Engineer: The target is a helix-turn-helix transcriptional regulator from Desulfovibrionaceae: MQALMKTLTTGDLTDIVLRVPAGSAAAVIAGLEGLFRLSGHSLLPMDTDGEPSHSLAEVFPDRSPAMLLRGYRNKLDMTQAQLAEALQVTQARVSEWESGKRPVSIKAAKKLAGLFNVPYQKFL

The starting design is a 73-residue minibinder: SIVERIREEFEALMYENGVEDEVAVANVKEGDYTTIFIFMSTKLLERILRENPEFLEKIRKLVEEVVEEEENQ

Predicted structure:
Amino acid sequence: MQALMKTLTTGDLTDIVLRVPAGSAAAVIAGLEGLFRLSGHSLLPMDTDGEPSHSLAEVFPDRSPAMLLRGYRNKLDMTQAQLAEALQVTQARVSEWESGKRPVSIKAAKKLAGLFNVPYQKFL
Amino acid sequence: SIVERIREEFEALMYENGVEDEVAVANVKEGDYTTIFIFMSTKLLERILRENPEFLEKIRKLVEEVVEEEENQ
């Protein structure tokens, strides 16, 4: 029985990918929890087979379209003013979107989707 | 896929909410195998490796020991 382990780094994020026999997965995850705890970190479970799904909303209960917008803007190293210019809206409008005071329109969401290369529904 | 969506959402939240010190785990069962994805910031991994240079080898040994133990039962 072979297990594979590889590490993949893309930008500021690193994935550790393990491929194990399905019968061993629960025990491996439990051991990983122990190893990371010894390093001072807890594993945040997301998406488990056959169970109610664990989504980012369940792990980060305050997650919202506004938070995702701010996150994607920061990923491209843009200020609110730069994003406003790219969308041809005011900086105040971007600030209102990111604070949750104003919902993003479908038209703006589609522009954001093109800019960030993600589905526009993430911003609605 | 679901894992790619979760990775993208984790990445976005990492930039906005300072989840650089968080580690996420997801898995996907594919027949006789399960793929386990562990997501973290590269800076966090570098910090862990600086403090514990054999951390990745400890993961490898853990996986090997668990798989061997399951095969012997």
């Amino acid at each position: 029985m072979q297990a594979l382990m590889k590490t993949l780094t893309t930008g500021d994020l690193t994935d550790i990918v393990l491929r194990v026999p399905a019968g061993s997965a629960a025990a491996v995850i439990a051991g990983l929890e122990g190893l990371f705890r010894l390093s001072g970190h807890s594993l945040l479970p997301m998406d488990t087979d056959g169970e109610p799904s664990h989504s980012l909303a369940e792990v980060f209960p305050d997650r919202s379209p506004a938070m995702l917008l701010r996150g994607y803007r920061n990923k491209l190293d843009m200020t609110q003013a730069q994003l406003a210019e790219a969308l041809q809206v005011t900086q105040a409008r971007v600030s209102e979107w990111e604070s949750g005071k104003r919902p993003v329109s479908i038209k703006a969401a589609k522009k954001l989707a093109g800019l960030f290369n993600v589905p526009y529904q993430k911003f609605l | 896929s679901i894992v790619e969506r979760i990775r993208e959402e984790f990445e976005a939240l990492m930039y906005e909410n300072g989840v650089e010190d968080e580690v996420a785990v997801a898995n996907v069962k594919e027949g006789d195998y399960t793929t386990i994805f562990i997501f973290m910031s590269t800076k966090l991994l570098e910090r862990i490796l600086r403090e514990n240079p054999e951390f990745l080898e400890k993961i490898r040994k853990l996986v090997e020991e668990v798989v061997e133990e399951e095969e012997n039962q």

How do they meet?

Analyst: Every structure and outcome here is predicted, with no binding measurements involved. The binder's second strand pairs with the target's backbone from T14 to V20, and binder V23 and V25 pair with target L44 and M46. The binder's third helix covers a nonpolar patch including target L18, L32 and L35, while its first helix meets charged residues, including target D15, R70 and K75.

Engineer: The first candidate changes the binder's R to V at position 7, E to P at 8, F to Q at 39 and E to D at 71. R7 forms a salt bridge with target D15, which F39 also touches.

Analyst: Computed binding goes down. Q39 hydrogen-bonds to target D15, but V7 loses the bridge and D71 leaves target M1. The missing charge pair and a proline disrupting the first helix are plausible causes.

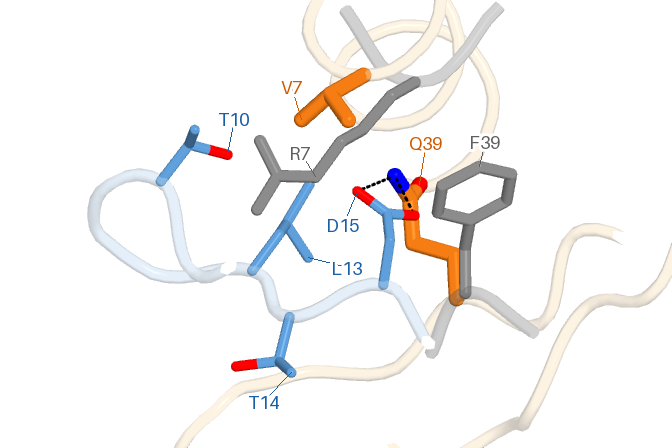
R to V at position 7 and F to Q at 39 near target T10 and D15, with old side chains gray, new ones orange and target residues blue. Dashes in these pictures mark polar contacts in a single prediction; the description keeps to bonds found in a majority of the models.

Engineer: What about L to Y at position 13, N to Q at 17, K to R at 58 and V to I at 66? Binder L13 touches target R63, and V66 meets target A27 and V28.

Analyst: Predicted affinity holds level, so the parent sequence stays. Y13 moves to target F60 and M67, while the slightly larger I66 keeps valine's partners.

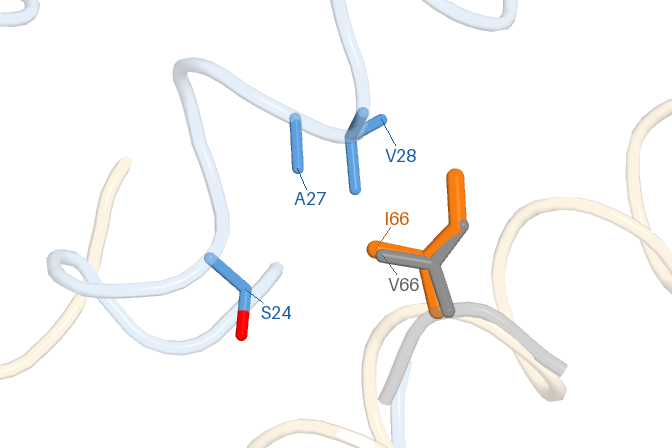
V to I at position 66, beside target A27 and V28.

Engineer: Take I to L at position 6, R to H at 7, T to V at 34 and M to K at 40. I6 rests on target M46 and D47, and M40 on target I16 and F36.

Analyst: This comes out far behind in the prediction, and the binder shifts. K40 keeps its backbone pairing but loses both nonpolar partners, L6 disengages, and H7 hydrogen-bonds to target D15 without a salt bridge. Charge in a greasy site probably hurts, though no edit is isolated.

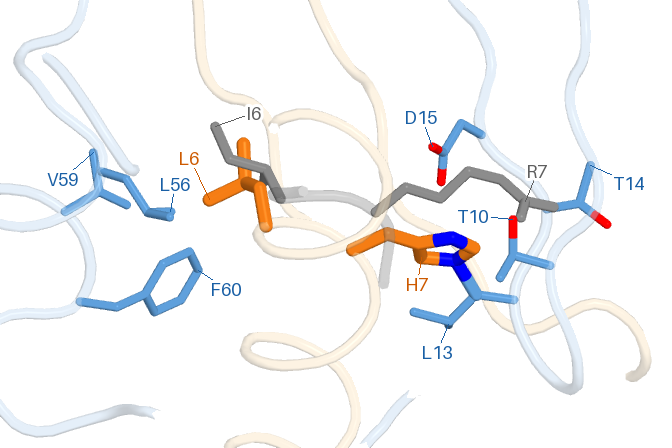
R to H at position 7 and I to L at 6, with target D15 and F60.

Engineer: And Y to R at position 15, N to D at 17, V to I at 23 and E to K at 30? Y15 hydrogen-bonds to target D12, and E30 pairs with target R19.

Analyst: Computed binding hardly moves. Both links vanish, but D17 forms a salt bridge with target R63 and I23 adds target H41, perhaps compensating.

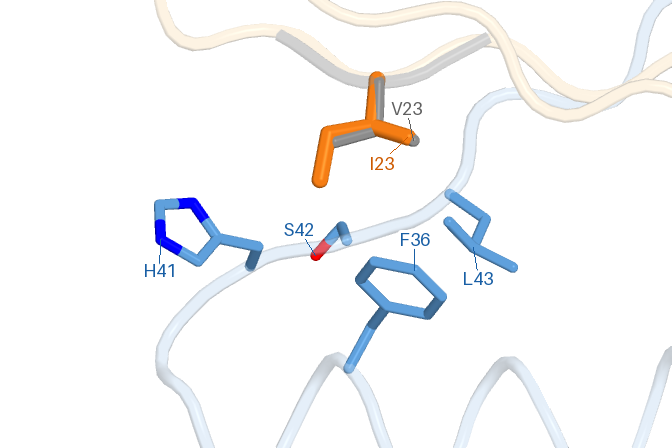
V to I at position 23, near target F36, H41 and L43.

Engineer: Consider E to Y at position 9, A to W at 12, M to N at 14 and D to M at 32. E9 pairs with target K122, and A12 lies against target G71 and Y72.

Analyst: The prediction is about even. Y9 trades the salt bridge for target L56, F60 and R63, and W12 hydrogen-bonds to target Y72, while N14 loses most contact. Position 32 bonds through its backbone, which methionine preserves.

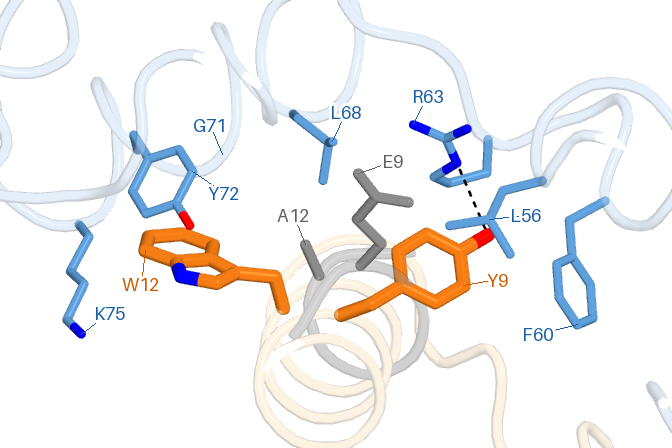
E to Y at position 9 and A to W at 12, with target F60, R63 and Y72.

Engineer: How about Y to W at position 15, V to I at 25, T to L at 34 and V to L at 63? V25 touches target L43, and V63 target L18.

Analyst: Expected affinity is similar. I25 adds target P45 and L63 adds target M5 and V28, but W15 lacks the hydrogen bond to target D12, possibly offsetting them.

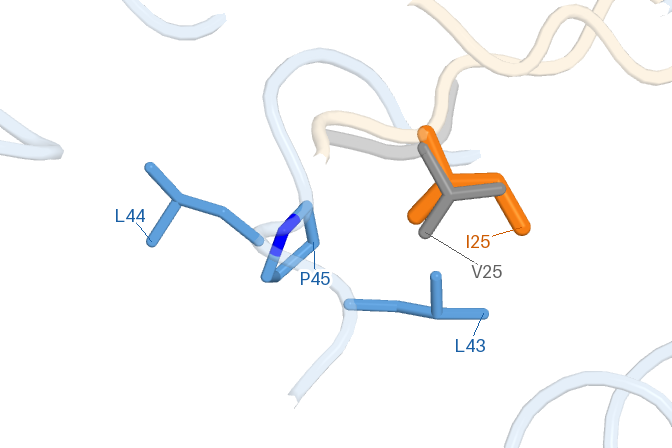
V to I at position 25, beside target L43 and P45.

Engineer: Next is E to D at position 11, N to M at 17, Y to L at 33 and R to K at 47. E11 pairs with target K75, and Y33 lies on target M1 and R19.

Analyst: Computed binding is essentially unchanged. D11 retains the salt bridge, and M17 reaching target F60 and R63 may balance the looser fit of L33.

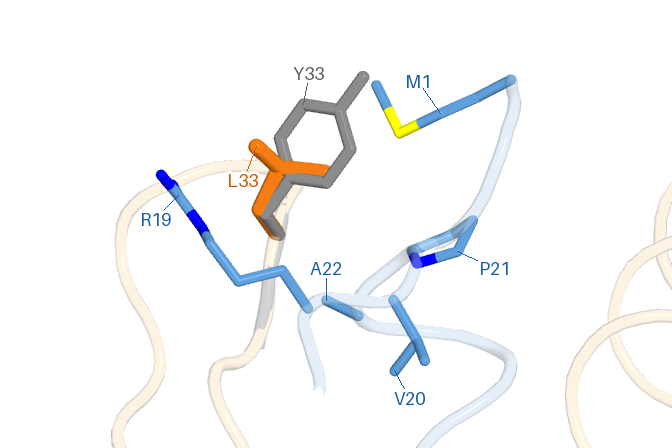
Y to L at position 33, near target M1 and R19.

Engineer: What of V to N at position 19, T to Q at 35, F to L at 37 and E to H at 70? The originals contact target F60, R19, V17 and S24, respectively.

Analyst: It draws level in the prediction. N19 disengages, Q35 takes over target V17 from position 37, and H70 still meets target S24. These side chains seem replaceable.

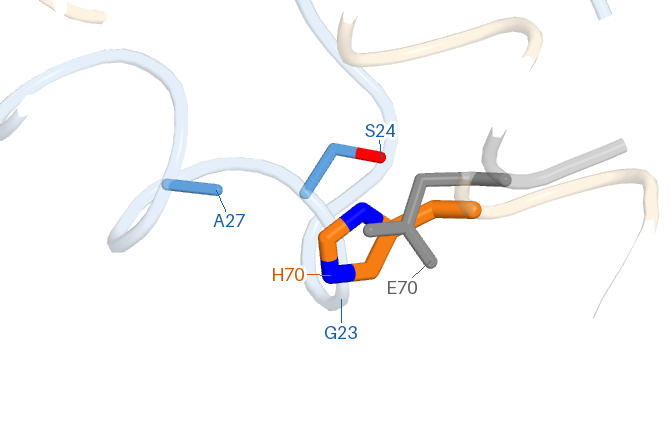
E to H at position 70, beside target S24.

Engineer: Try E to W at position 16, T to Q at 35, I to L at 38 and L to M at 56. E16 pairs with target R70, and I38 sits among target I16, L32 and F36.

Analyst: Predicted affinity stays put. W16 exchanges the salt bridge for contact with target M67. L38 keeps its partners and adds target L43, suggesting that this site accepts either branched hydrophobe.

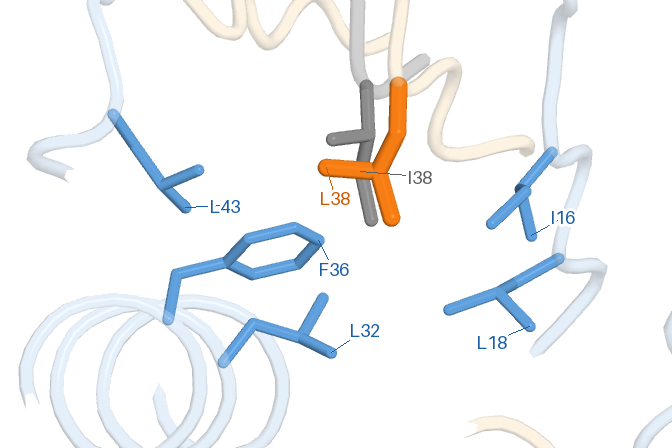
I to L at position 38, among target I16, L32, F36 and L43.

Engineer: And I to R at position 6, A to I at 12, F to R at 37 and K to F at 58? I6 touches target D47, and F37 target V17.

Analyst: The complex is predicted to be about as stable. R6 and R37 form salt bridges with target D47 and D15, respectively, but such pairs may only repay the cost of shedding water.

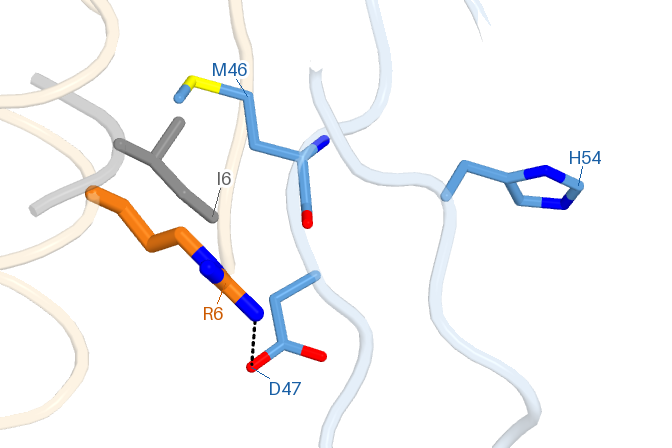
I to R at position 6, near target M46 and D47.

Engineer: Now N to D at position 27, S to D at 41, I to K at 48 and K to Q at 58. I48 leans on target H41, while N27 only grazes the target.

Analyst: Computed binding holds steady. D27 gains target I29 and T48, and K48 hydrogen-bonds to target S39 and H41. Lost packing at binder M40 and I59 may cancel that.

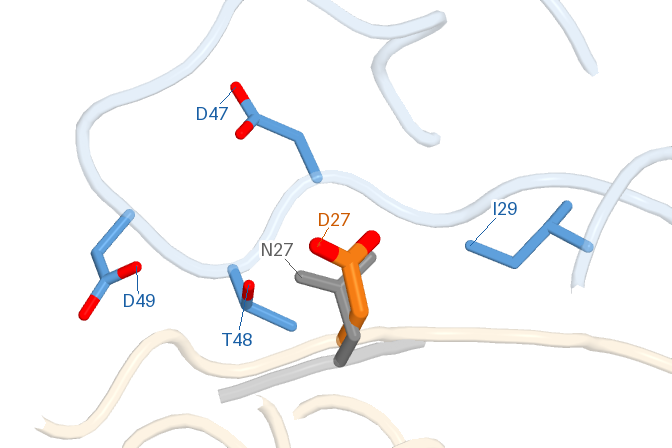
N to D at position 27, beside target I29 and T48.

Engineer: What follows from I to Q at position 6, E to V at 9, Y to M at 15 and L to F at 56? E9 and Y15 make polar links to target K122 and D12.

Analyst: Expected strength is much the same. Nonpolar contacts apparently substitute for those links: V9 meets target M46 and L56, M15 meets target Y72, and F56 adds target T7 and I16.

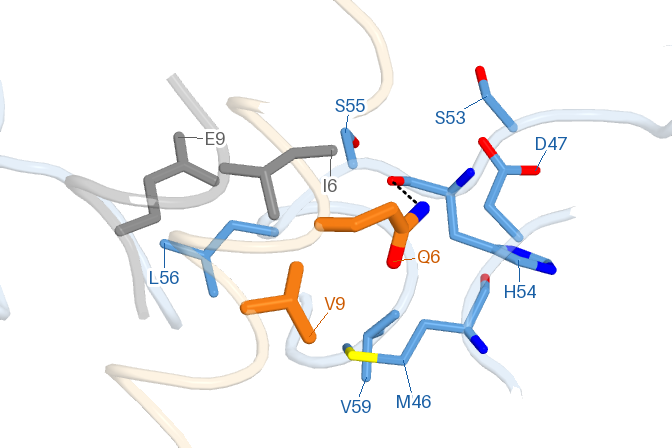
I to Q at position 6 and E to V at 9, with target M46 and L56.

Engineer: Consider V to T at position 28, L to F at 44, F to D at 55 and I to Q at 59. F55 covers target L35 and F36, and I59 touches target M5, L18 and L32.

Analyst: Predicted affinity falls sharply. D55 has no lasting contact, and Q59 reaches only target L35. Polar groups on this face of the third helix probably leave the nonpolar patch poorly covered. The parent sequence is still the starting design.

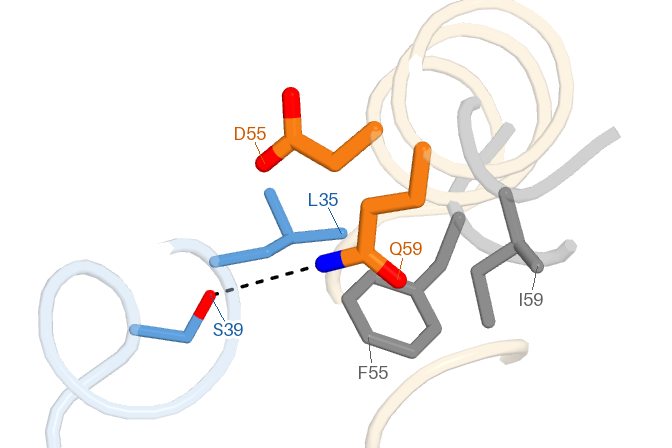
I to Q at position 59 and F to D at 55, near target L35 and S39.

Engineer: How about A to I at position 12, M to Y at 14, V to Y at 25 and T to I at 35? V25 rests on target L43, and T35 hydrogen-bonds to target R19.

Analyst: This candidate comes out ahead in the prediction and becomes the parent sequence. Y25 keeps the backbone pairing and spreads across target I29, L43, L44 and P45. I12 adds target L68, Y14 retains target D12 and L13, and I35 lies against target R19. Broader nonpolar coverage probably helps, though the edits share the credit.

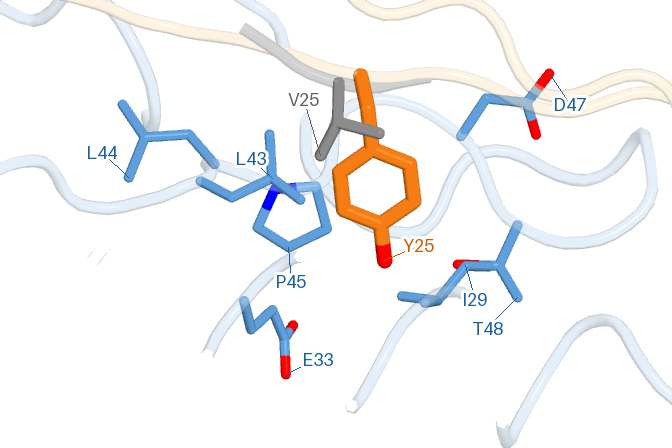
V to Y at position 25, among target I29, L43 and P45.

Engineer: From there, take E to D at position 9, I to A at 12, N to E at 27 and K to E at 29. E9 now pairs with target R63, and N27 hydrogen-bonds to the target backbone around D49.

Analyst: Computed binding is comparable, so these edits are not kept. D9 bridges target R63 and K122, perhaps offsetting the bonds lost at position 27. A12 gives up target L68, so isoleucine there looks dispensable.

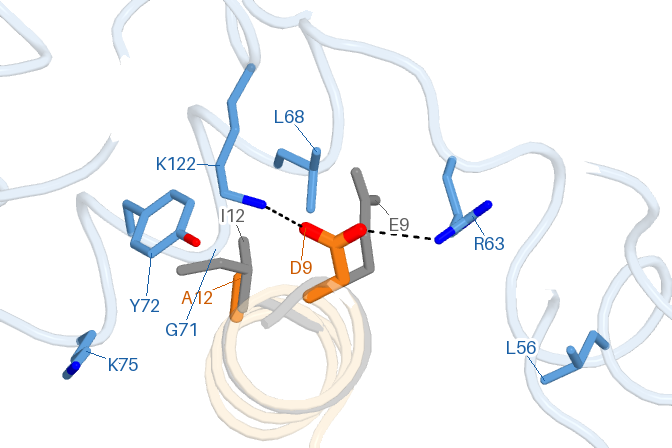
E to D at position 9 and I to A at 12, with target R63, L68 and K122.

Engineer: And Y to R at position 14, V to E at 23, N to Y at 27 and L to M at 56? Y14 touches target D12 and L13, and the loop residue V23 sits on target F36 and L43.

Analyst: It is expected to be a weaker binder, and the parent sequence stays. Y27 meets target I29, but R14 disengages. E23 touches only target H41 and loses the backbone pairing with target L44, probably because a carboxylate suits that nonpolar spot poorly.

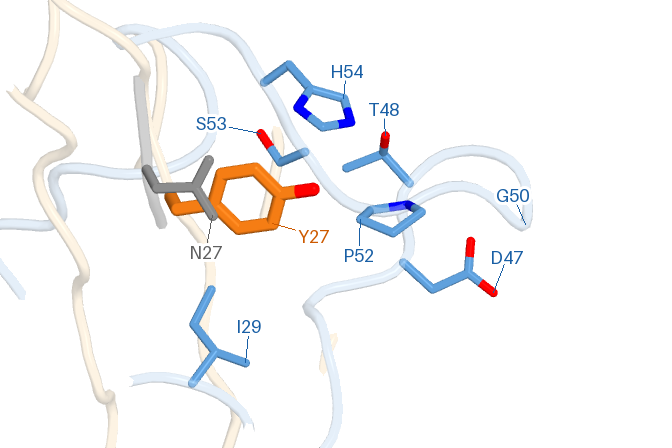
N to Y at position 27, near target I29 and T48.

Engineer: What about I to Y at position 6, A to K at 24, F to A at 37 and E to D at 70? I6 and A24 touch target M46, F37 target V17, and E70 target S24.

Analyst: Predicted affinity rises, and all four edits are kept. Y6 hydrogen-bonds to target T48, K24 adds target L44, and D70 hydrogen-bonds to target S24. A37 only brushes target V17, so the gains plausibly outweigh losing the ring.

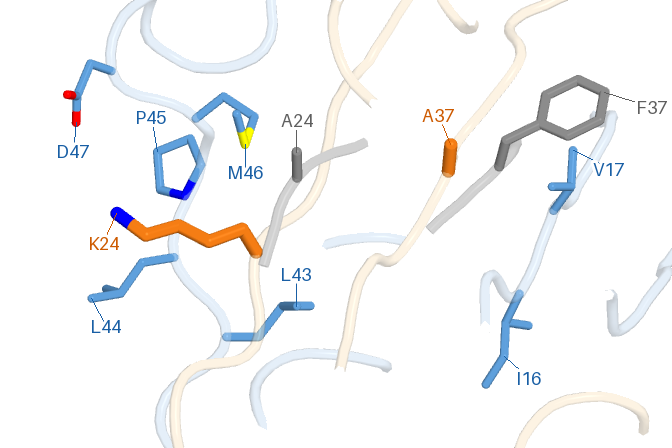
A to K at position 24 and F to A at 37, with target V17, L44 and M46.

Engineer: Which design leads overall?

Analyst: The predictions favor this one, carrying Y6, I12, Y14, K24, Y25, I35, A37 and D70: SIVERYREEFEILYYENGVEDEVKYANVKEGDYTIIAIFMSTKLLERILRENPEFLEKIRKLVEEVVEEDENQ

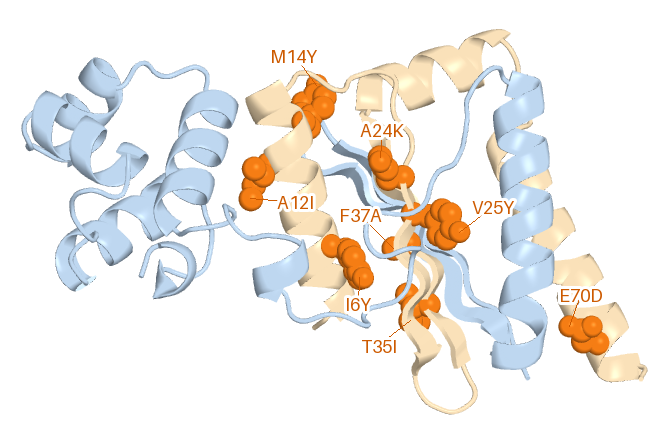
The whole complex, with the target pale blue, the binder pale orange and side chains that differ from the start as orange spheres.

Engineer: What does this target want from a binder?

Analyst: The predictions favor backbone pairing along binder positions 34 to 40 and at 23 and 25, supported by hydrophobic side chains at 23, 36, 38, 40, 55 and 59. These cover the target surface around I16, L18, L32 and F36. Tyrosines at 6 and 25 accompany the computed gains, offering a hydrogen bond and broader packing, respectively, although neither appears as a lone edit. Arginine at 7, facing target D15, seems worth keeping, whereas positions 9, 15, 17 and 37 tolerate varied chemistry, and extra salt bridges bring no consistent gain. The predictions argue against charges at 23, 40 or 55, a polar residue at 59, and probably proline within the first helix.